Interviewer: The target is a DUF7508 domain-containing protein from Pseudomonadota: MSIRLDKPFQVLNEENIKPIQGHLGVYQLAEPNGYVIYIGYAGGRSLFGLNSELKKELKQRDGKETLFRYEINMQYISRYEELLMLHQVDFGELPERVQKEHPHKVGRLTPLA

The starting design is a 63-residue minibinder: SDEEFAGLSEEEQPLLALRNQVREVMRGLRSSSPEARREAIAAIPYVLRLAREIARRRARRAQ

Backbone model:
């Protein structure tokens, strides 16, 4: 498993989402220049996994051109937290939307023990 | 959400996801919305696929 999610981006649209099955995993959204603006996941509460979550993201973008990439991963919680930590290392902070949605994650990326 | 579950082992994460998928299917089947019921039925094959992937992974580790 790669430490960073550095697969090629795809354009976020219905055609590119359609073949993505209901798998557990993680995803990133980016601006057309490749700047990552969001990191998310698809767990068991996502009825159709990554397909469900990416469809929600497409709708939420309201026509703004957005790129995405994803990783199927059954250990999605650990992978999601790893991607958050790596983003904070690389850029000094979490993406703004992540900070708003998950304020408890700011400053605390490897809890426990 | 239940995914804030710091402390789950890597083996426990997909089991939690499977449990939650079953719960979401049952919630949809009990909904008064025909659309929600249809989505819940459509999700069943994906719940079964997750269960089979968990079983396959366990079998591979046992070898």
């Amino acid at each position: 498993m790669s430490i960073r999610l550095d697969k090629p981006f795809q354009v976020l649209n219905e055609e590119n989402i359609k073949p993505i099955q209901g798998h557990l995993g993680v995803y990133q959204l980016a601006e057309p220049n490749g700047y990552v603006i969001y990191i998310g996941y698809a767990g068991g509460r996502s009825l159709f996994g990554l397909n469900s979550e990416l469809k929600k993201e497409l709708k939420q973008r309201d026509g703004k051109e957005t790129l995405f990439r994803y990783e199927i991963n059954m250990q999605y919680i650990s992978r999601y937290e790893e991607l958050l930590m790596l983003h904070q290392v690389d850029f000094g902070e979490l993406p703004e939307r992540v900070q708003k949605e998950h304020p408890h994650k700011v400053g605390r990326l490897t809890p426990l023990a | 959400s239940d995914e804030e579950f710091a402390g789950l082992s890597e083996e426990e994460q997909p089991l939690l996801a499977l449990r939650n998928q079953v719960r979401e299917v049952m919630r949809g089947l009990r909904s008064s919305s025909p659309e929600a019921r249809r989505e819940a039925i459509a999700a069943i094959p994906y719940v079964l696929r997750l269960a089979r992937e968990i079983a396959r992974r366990r079998a591979r580790r046992a070898q």

How does it sit?

Designer: Two helices lie against the target's loops. The first runs from the target's Met74–Ser78 stretch to Gly44 and Arg45, while the second covers its Gly22, Leu24, Leu47 and Phe48 and also reaches Met74. All the structures and outcomes here are computed predictions, not measurements.

Interviewer: What do the binder mutations E10N and E12Q, in the first helix, do to binding?

Designer: Predicted binding becomes stronger, making this the baseline. Asn10 keeps the glutamate's packing and backbone hydrogen bond with the target's Gln75, and position 12 has no steady contact either way. The binder's Arg49 gains a hydrogen bond to the target's His23, while its Ile54 leaves the target's Met74. These shifts don't clearly explain the gain.

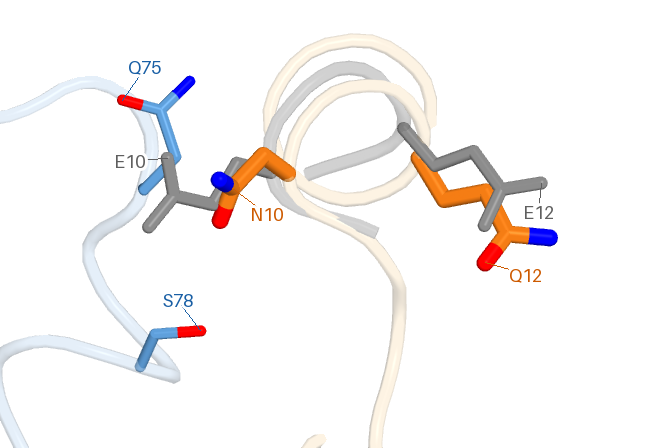
E10N and E12Q near the target's Gln75 and Ser78, with old side chains gray, new ones orange and target residues blue. Throughout, dashed lines are the polar contacts of just the one model drawn; only those that persist from model to model count as bonds in the text.

Interviewer: Do F5I, A17F, L50F and I54W leave binding unchanged?

Designer: No, predicted binding falls sharply, and no reliable pose emerges. The binder's Ala17 and Leu50 both rested against the target's Leu24, so aromatic rings may crowd that spot. With four mutations together, none can be singled out.

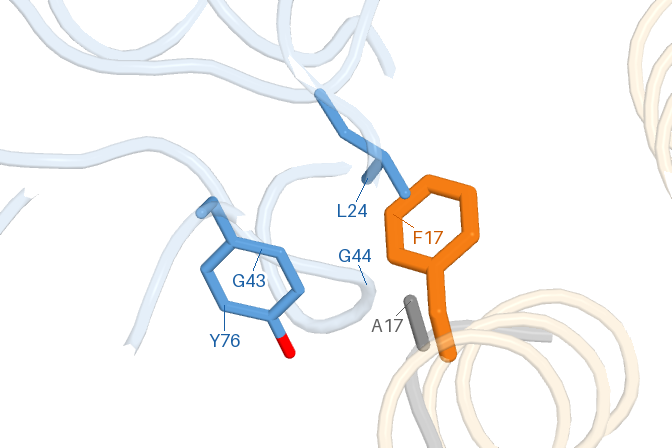
A17F overlaid on the baseline pose, near the target's Leu24, Gly44 and Tyr76.

Interviewer: Would S1L and L16P strengthen the grip?

Designer: No, the modelled grip is far weaker, with no dependable placement. The binder's Ser1 only grazed the target's Tyr41 and His102, and its Leu16 only brushed Tyr76 and Ile77. Proline lacks the backbone hydrogen a helix needs, so it may disrupt the first helix.

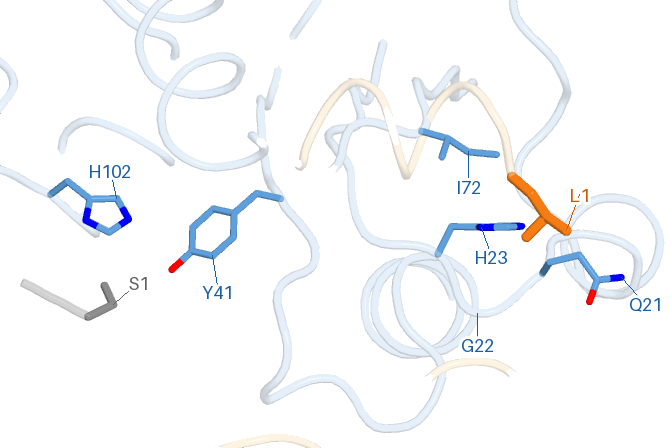
S1L overlaid on the baseline pose, near the target's Tyr41 and His102.

Interviewer: Do Y46K and R49E, in the second helix, reduce the hold?

Designer: Yes, the predicted hold is greatly reduced. The binder's Tyr46 lay against the target's Gly22 and Phe48, whereas lysine meets its Gln21 and Asn51. Glu49 still touches the target's His23 but lacks arginine's hydrogen bond. The binder's Glu39 and Ala42 also leave the target's Phe48, suggesting that this helix has shifted.

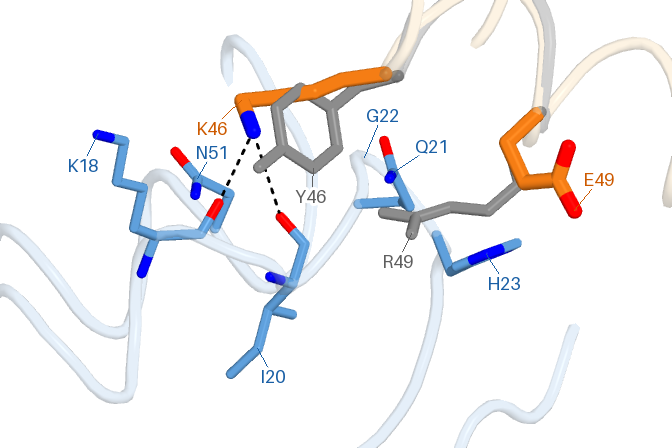
Y46K and R49E near the target's Gln21, Gly22, His23 and Asn51, with the old binder overlaid on the new pose.

Interviewer: What follows from N10E, P14E, R23E and Y46N?

Designer: Binding is predicted to strengthen, and this becomes the baseline. Glu23 forms a salt bridge with the target's Arg45, where the old arginine had no steady contact. Glu14 keeps proline's contact with the target's Met74 and adds a hydrogen bond to Gln75. Asn46 gives up tyrosine's packing on the target's Phe48 but hydrogen-bonds to the backbone of Gly22 and Leu47.

The restored Glu10 lacks the backbone bond to the target's Gln75, and the binder's Gln13 loses backbone partners too. The new polar pairings plausibly outweigh those losses, though the credit can't be divided.

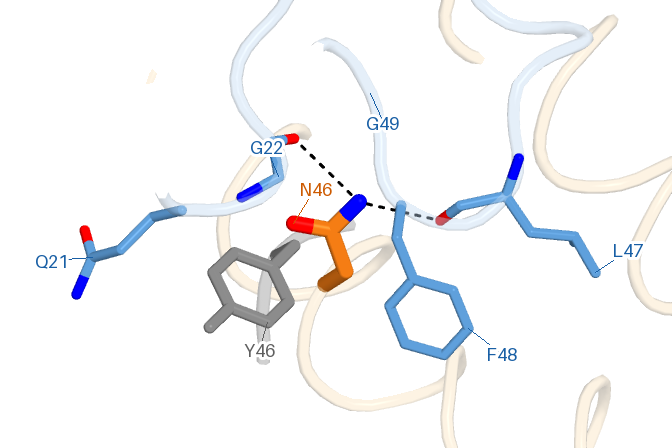
Y46N near the target's Gly22, Leu47 and Phe48.

Interviewer: Is binding the same with E24R and E53V?

Designer: No, computed binding drops steeply, leaving the pose uncertain. The binder's Glu24 made a salt bridge with the target's Arg45, and arginine would put like charges together. Valine, less suited to a helix, also replaces Glu53, which touched the target's Met74.

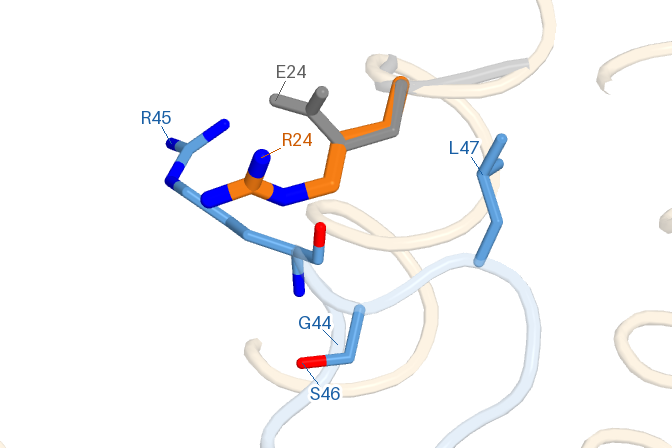
E24R overlaid on the baseline pose, near the target's Arg45 and Leu47.

Interviewer: Would E53T and R57A tighten the grip?

Designer: No, the expected grip is much weaker, and the binder finds no convincing position. Both original side chains in the second helix lay against the target's Met74. Their shorter replacements may leave that methionine poorly covered.

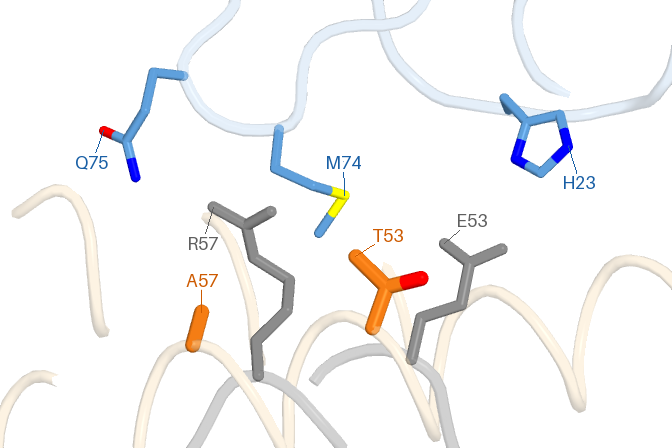
E53T and R57A near the target's Met74 and Gln75.

Interviewer: Do D2F, F5I, N20Y and E53S loosen the hold?

Designer: Yes, severely in the prediction, which gives no trustworthy pose. The binder's Asp2 and Phe5 touched the target's Ile77, and its Glu53 touched Met74. Its Asn20 nestled against the target's Gly44 and hydrogen-bonded to Arg45, where tyrosine may be too bulky. Any of these mutations could contribute.

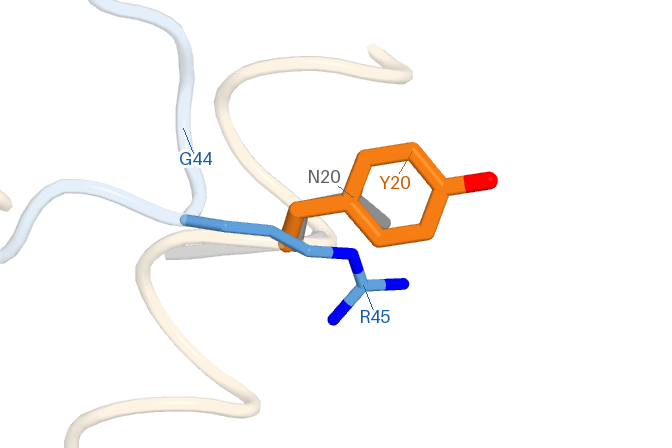
N20Y overlaid on the baseline pose, near the target's Gly44 and Arg45.

Interviewer: How do E14Q and N20S affect binding?

Designer: Predicted binding becomes far weaker. Gln14 still touches the target's Met74 but loses the hydrogen bond to Gln75. Ser20 keeps the target's Gly44 but no longer reaches Arg45, and the binder's Glu23 loses its salt bridge there too. Two polar anchors appear to loosen at once.

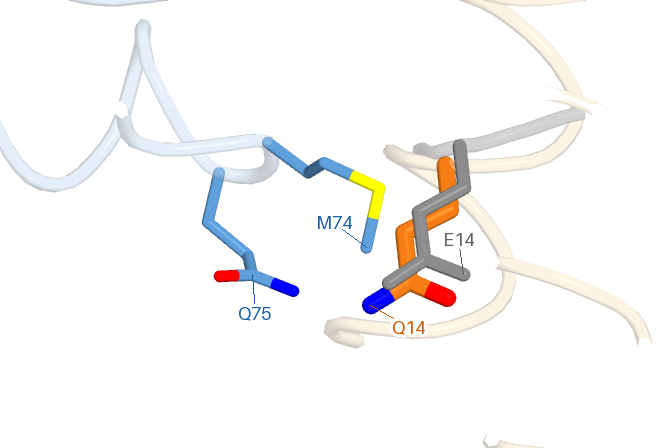
E14Q near the target's Met74 and Gln75.

Interviewer: Does binding stay the same with E14Q and R27L?

Designer: No, modelled binding goes down sharply, without a settled pose. Removing the binder's Arg27 should ease repulsion from the target's Arg45, yet the pair fares poorly. Both designs containing E14Q suffer, suggesting that glutamate suits the site beside the target's Gln75, although neither isolates it.

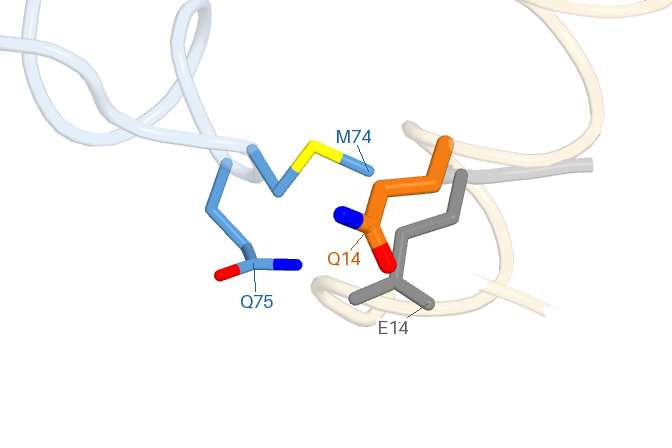
E14Q overlaid on the baseline pose, near the target's Met74 and Gln75.

Interviewer: Would E24Q and E39M give a firmer grip?

Designer: No, the predicted grip weakens greatly, and placement is unreliable. Glutamine resembles the binder's Glu24 in shape but has no charge to pair with the target's Arg45. That may be the cost, though methionine also replaces Glu39, which lay against the target's Leu47 and Phe48.

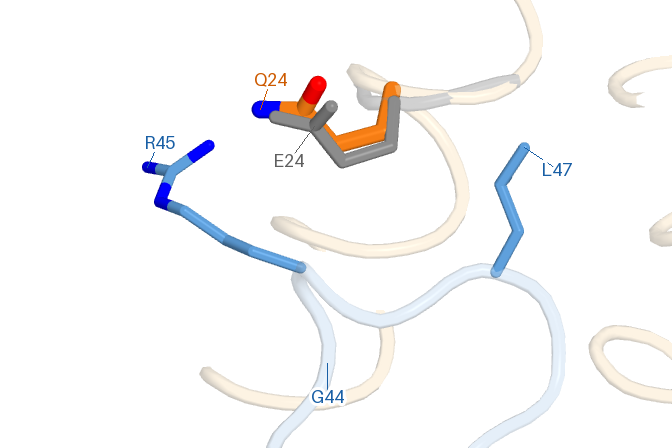
E24Q overlaid on the baseline pose, near the target's Gly44, Arg45 and Leu47.

Interviewer: Do N20Q and E23I reduce the hold?

Designer: Yes, the computed hold is reduced. The longer Gln20 still rests on the target's Gly44 and Arg45 but loses asparagine's hydrogen bond. Ile23 gives up the salt bridge and makes no steady contact. Packing alone seems a poor substitute for polar bonds to this arginine.

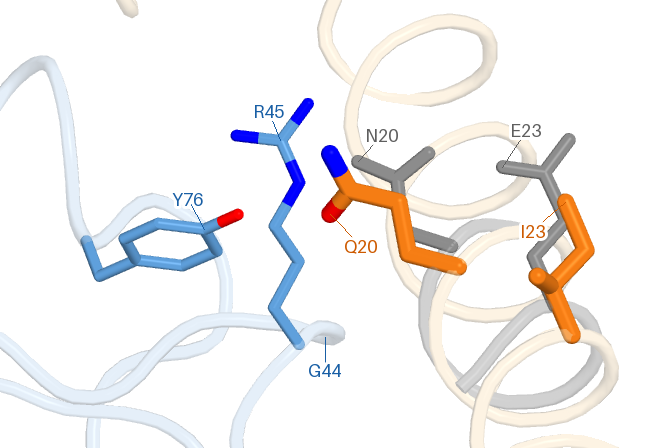
N20Q and E23I near the target's Gly44, Arg45 and Tyr76.

Interviewer: What consequence do A6E and R57N have?

Designer: Predicted binding becomes stronger, so this is now the baseline. In the binder's opening loop, Glu6 just reaches the target's Arg108, an opposite charge, where alanine had no steady contact. Asn57 only brushes the target's Met74, which arginine lay against.

The binder's Gln13 gains a hydrogen bond to the target's Ser78, while its Asn46 loses the one to Gly22. Better charge matching may help, but the contacts don't settle it.

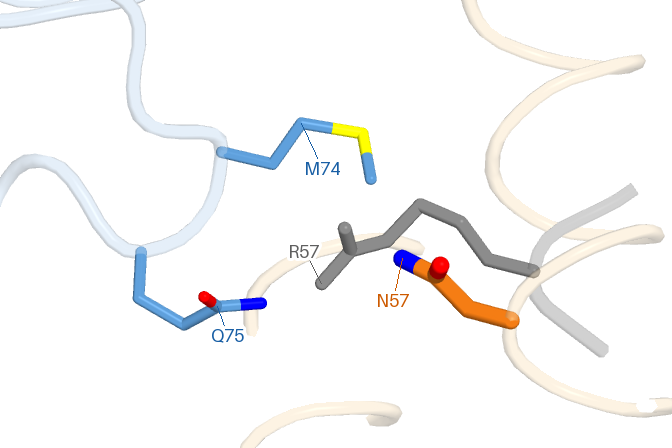
R57N near the target's Met74 and Gln75.

Interviewer: Do E4K and R49W leave binding as it is?

Designer: No, it is predicted to fall a long way. Trp49 touches the target's His23, as arginine did. Lys4 loses glutamate's faint contact with the target's Arg45, and the binder's Asp2 loses its salt bridge to the target's Lys105. The charge reversal may unsettle the opening loop, though tryptophan could share the blame.

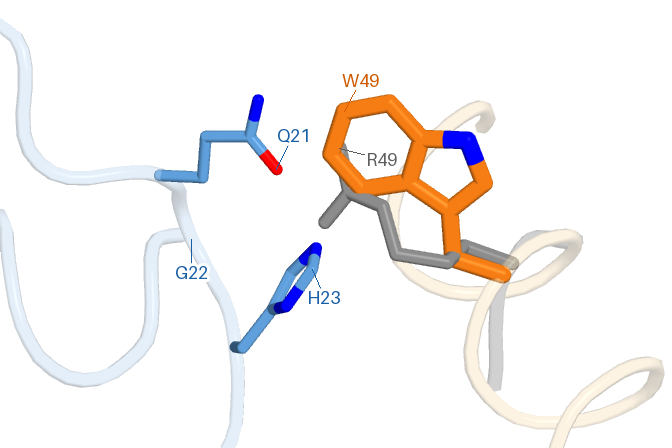
R49W near the target's Gln21, Gly22 and His23.

Interviewer: Would E6R and A43P strengthen the grip?

Designer: No, the modelled grip is far weaker, with no clear pose. Arg6 would bring a like charge toward the target's Arg108. Proline may distort the second helix just where the binder's Ala43 fits against the target's Leu47 and Phe48.

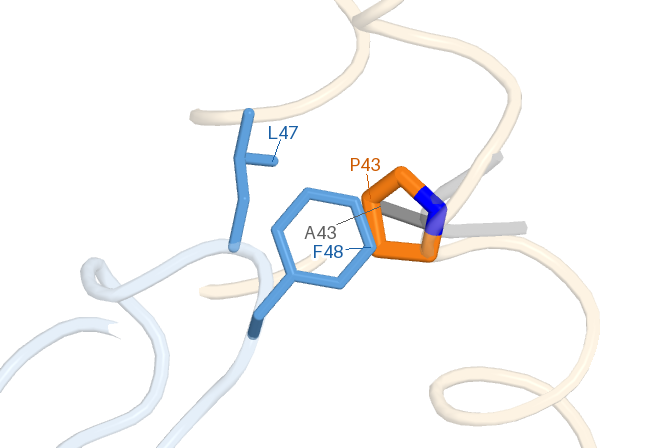
A43P overlaid on the baseline pose, near the target's Leu47 and Phe48.

Interviewer: Do F5L and E23V weaken the hold?

Designer: Yes, the expected hold is much reduced. Leu5 preserves phenylalanine's contacts with the target's Tyr76 and Ile77. Val23, however, loses the salt bridge to the target's Arg45, and the binder's Asn20 loses its hydrogen bond there. That echoes the design containing E23I, though the smaller leucine may matter too.

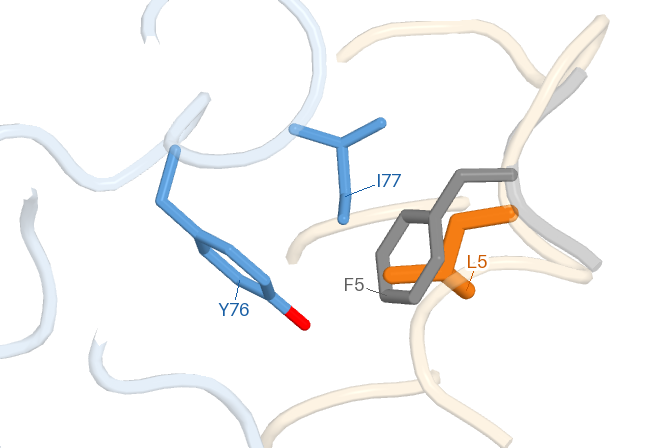
F5L near the target's Tyr76 and Ile77.

Interviewer: Which design comes out best?

Designer: The one carrying A6E, E12Q, P14E, R23E, Y46N and R57N, which has a confidently modelled interface and is predicted to bind far better than the start: SDEEFEGLSEEQQELLALRNQVEEVMRGLRSSSPEARREAIAAIPNVLRLAREIARNRARRAQ

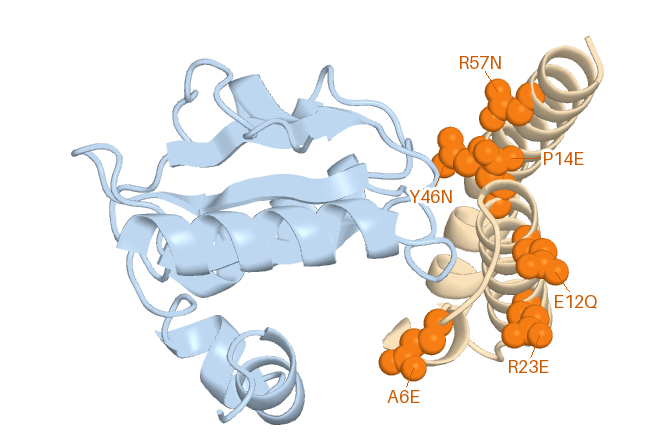
The final complex, with the target pale blue, the binder pale orange and side chains that differ from the start as orange spheres.

Interviewer: What does this target want from a binder?

Designer: The predictions favor surrounding the target's Arg45 with the binder's Glu23 and Glu24 for salt bridges and Asn20 for a hydrogen bond. They favor hydrogen-bonding side chains at binder positions 13, 14 and 46, facing the target's Ser78, Gln75 and Leu47 backbone, and acidic loop residues near its Lys105 and Arg108.

For packing, the favored design keeps Phe5 and a small Ala17 against the target's Tyr76, alanines 42 and 43 against its Phe48, and Leu50 and the long Glu53 against its Met74.

They argue against helix prolines at binder positions 16 and 43, bulky rings at 17 and 20, shortening Glu53, and neutralizing or reversing the acids facing the target's Arg45. Since the mutations came in groups, each preference remains an inference.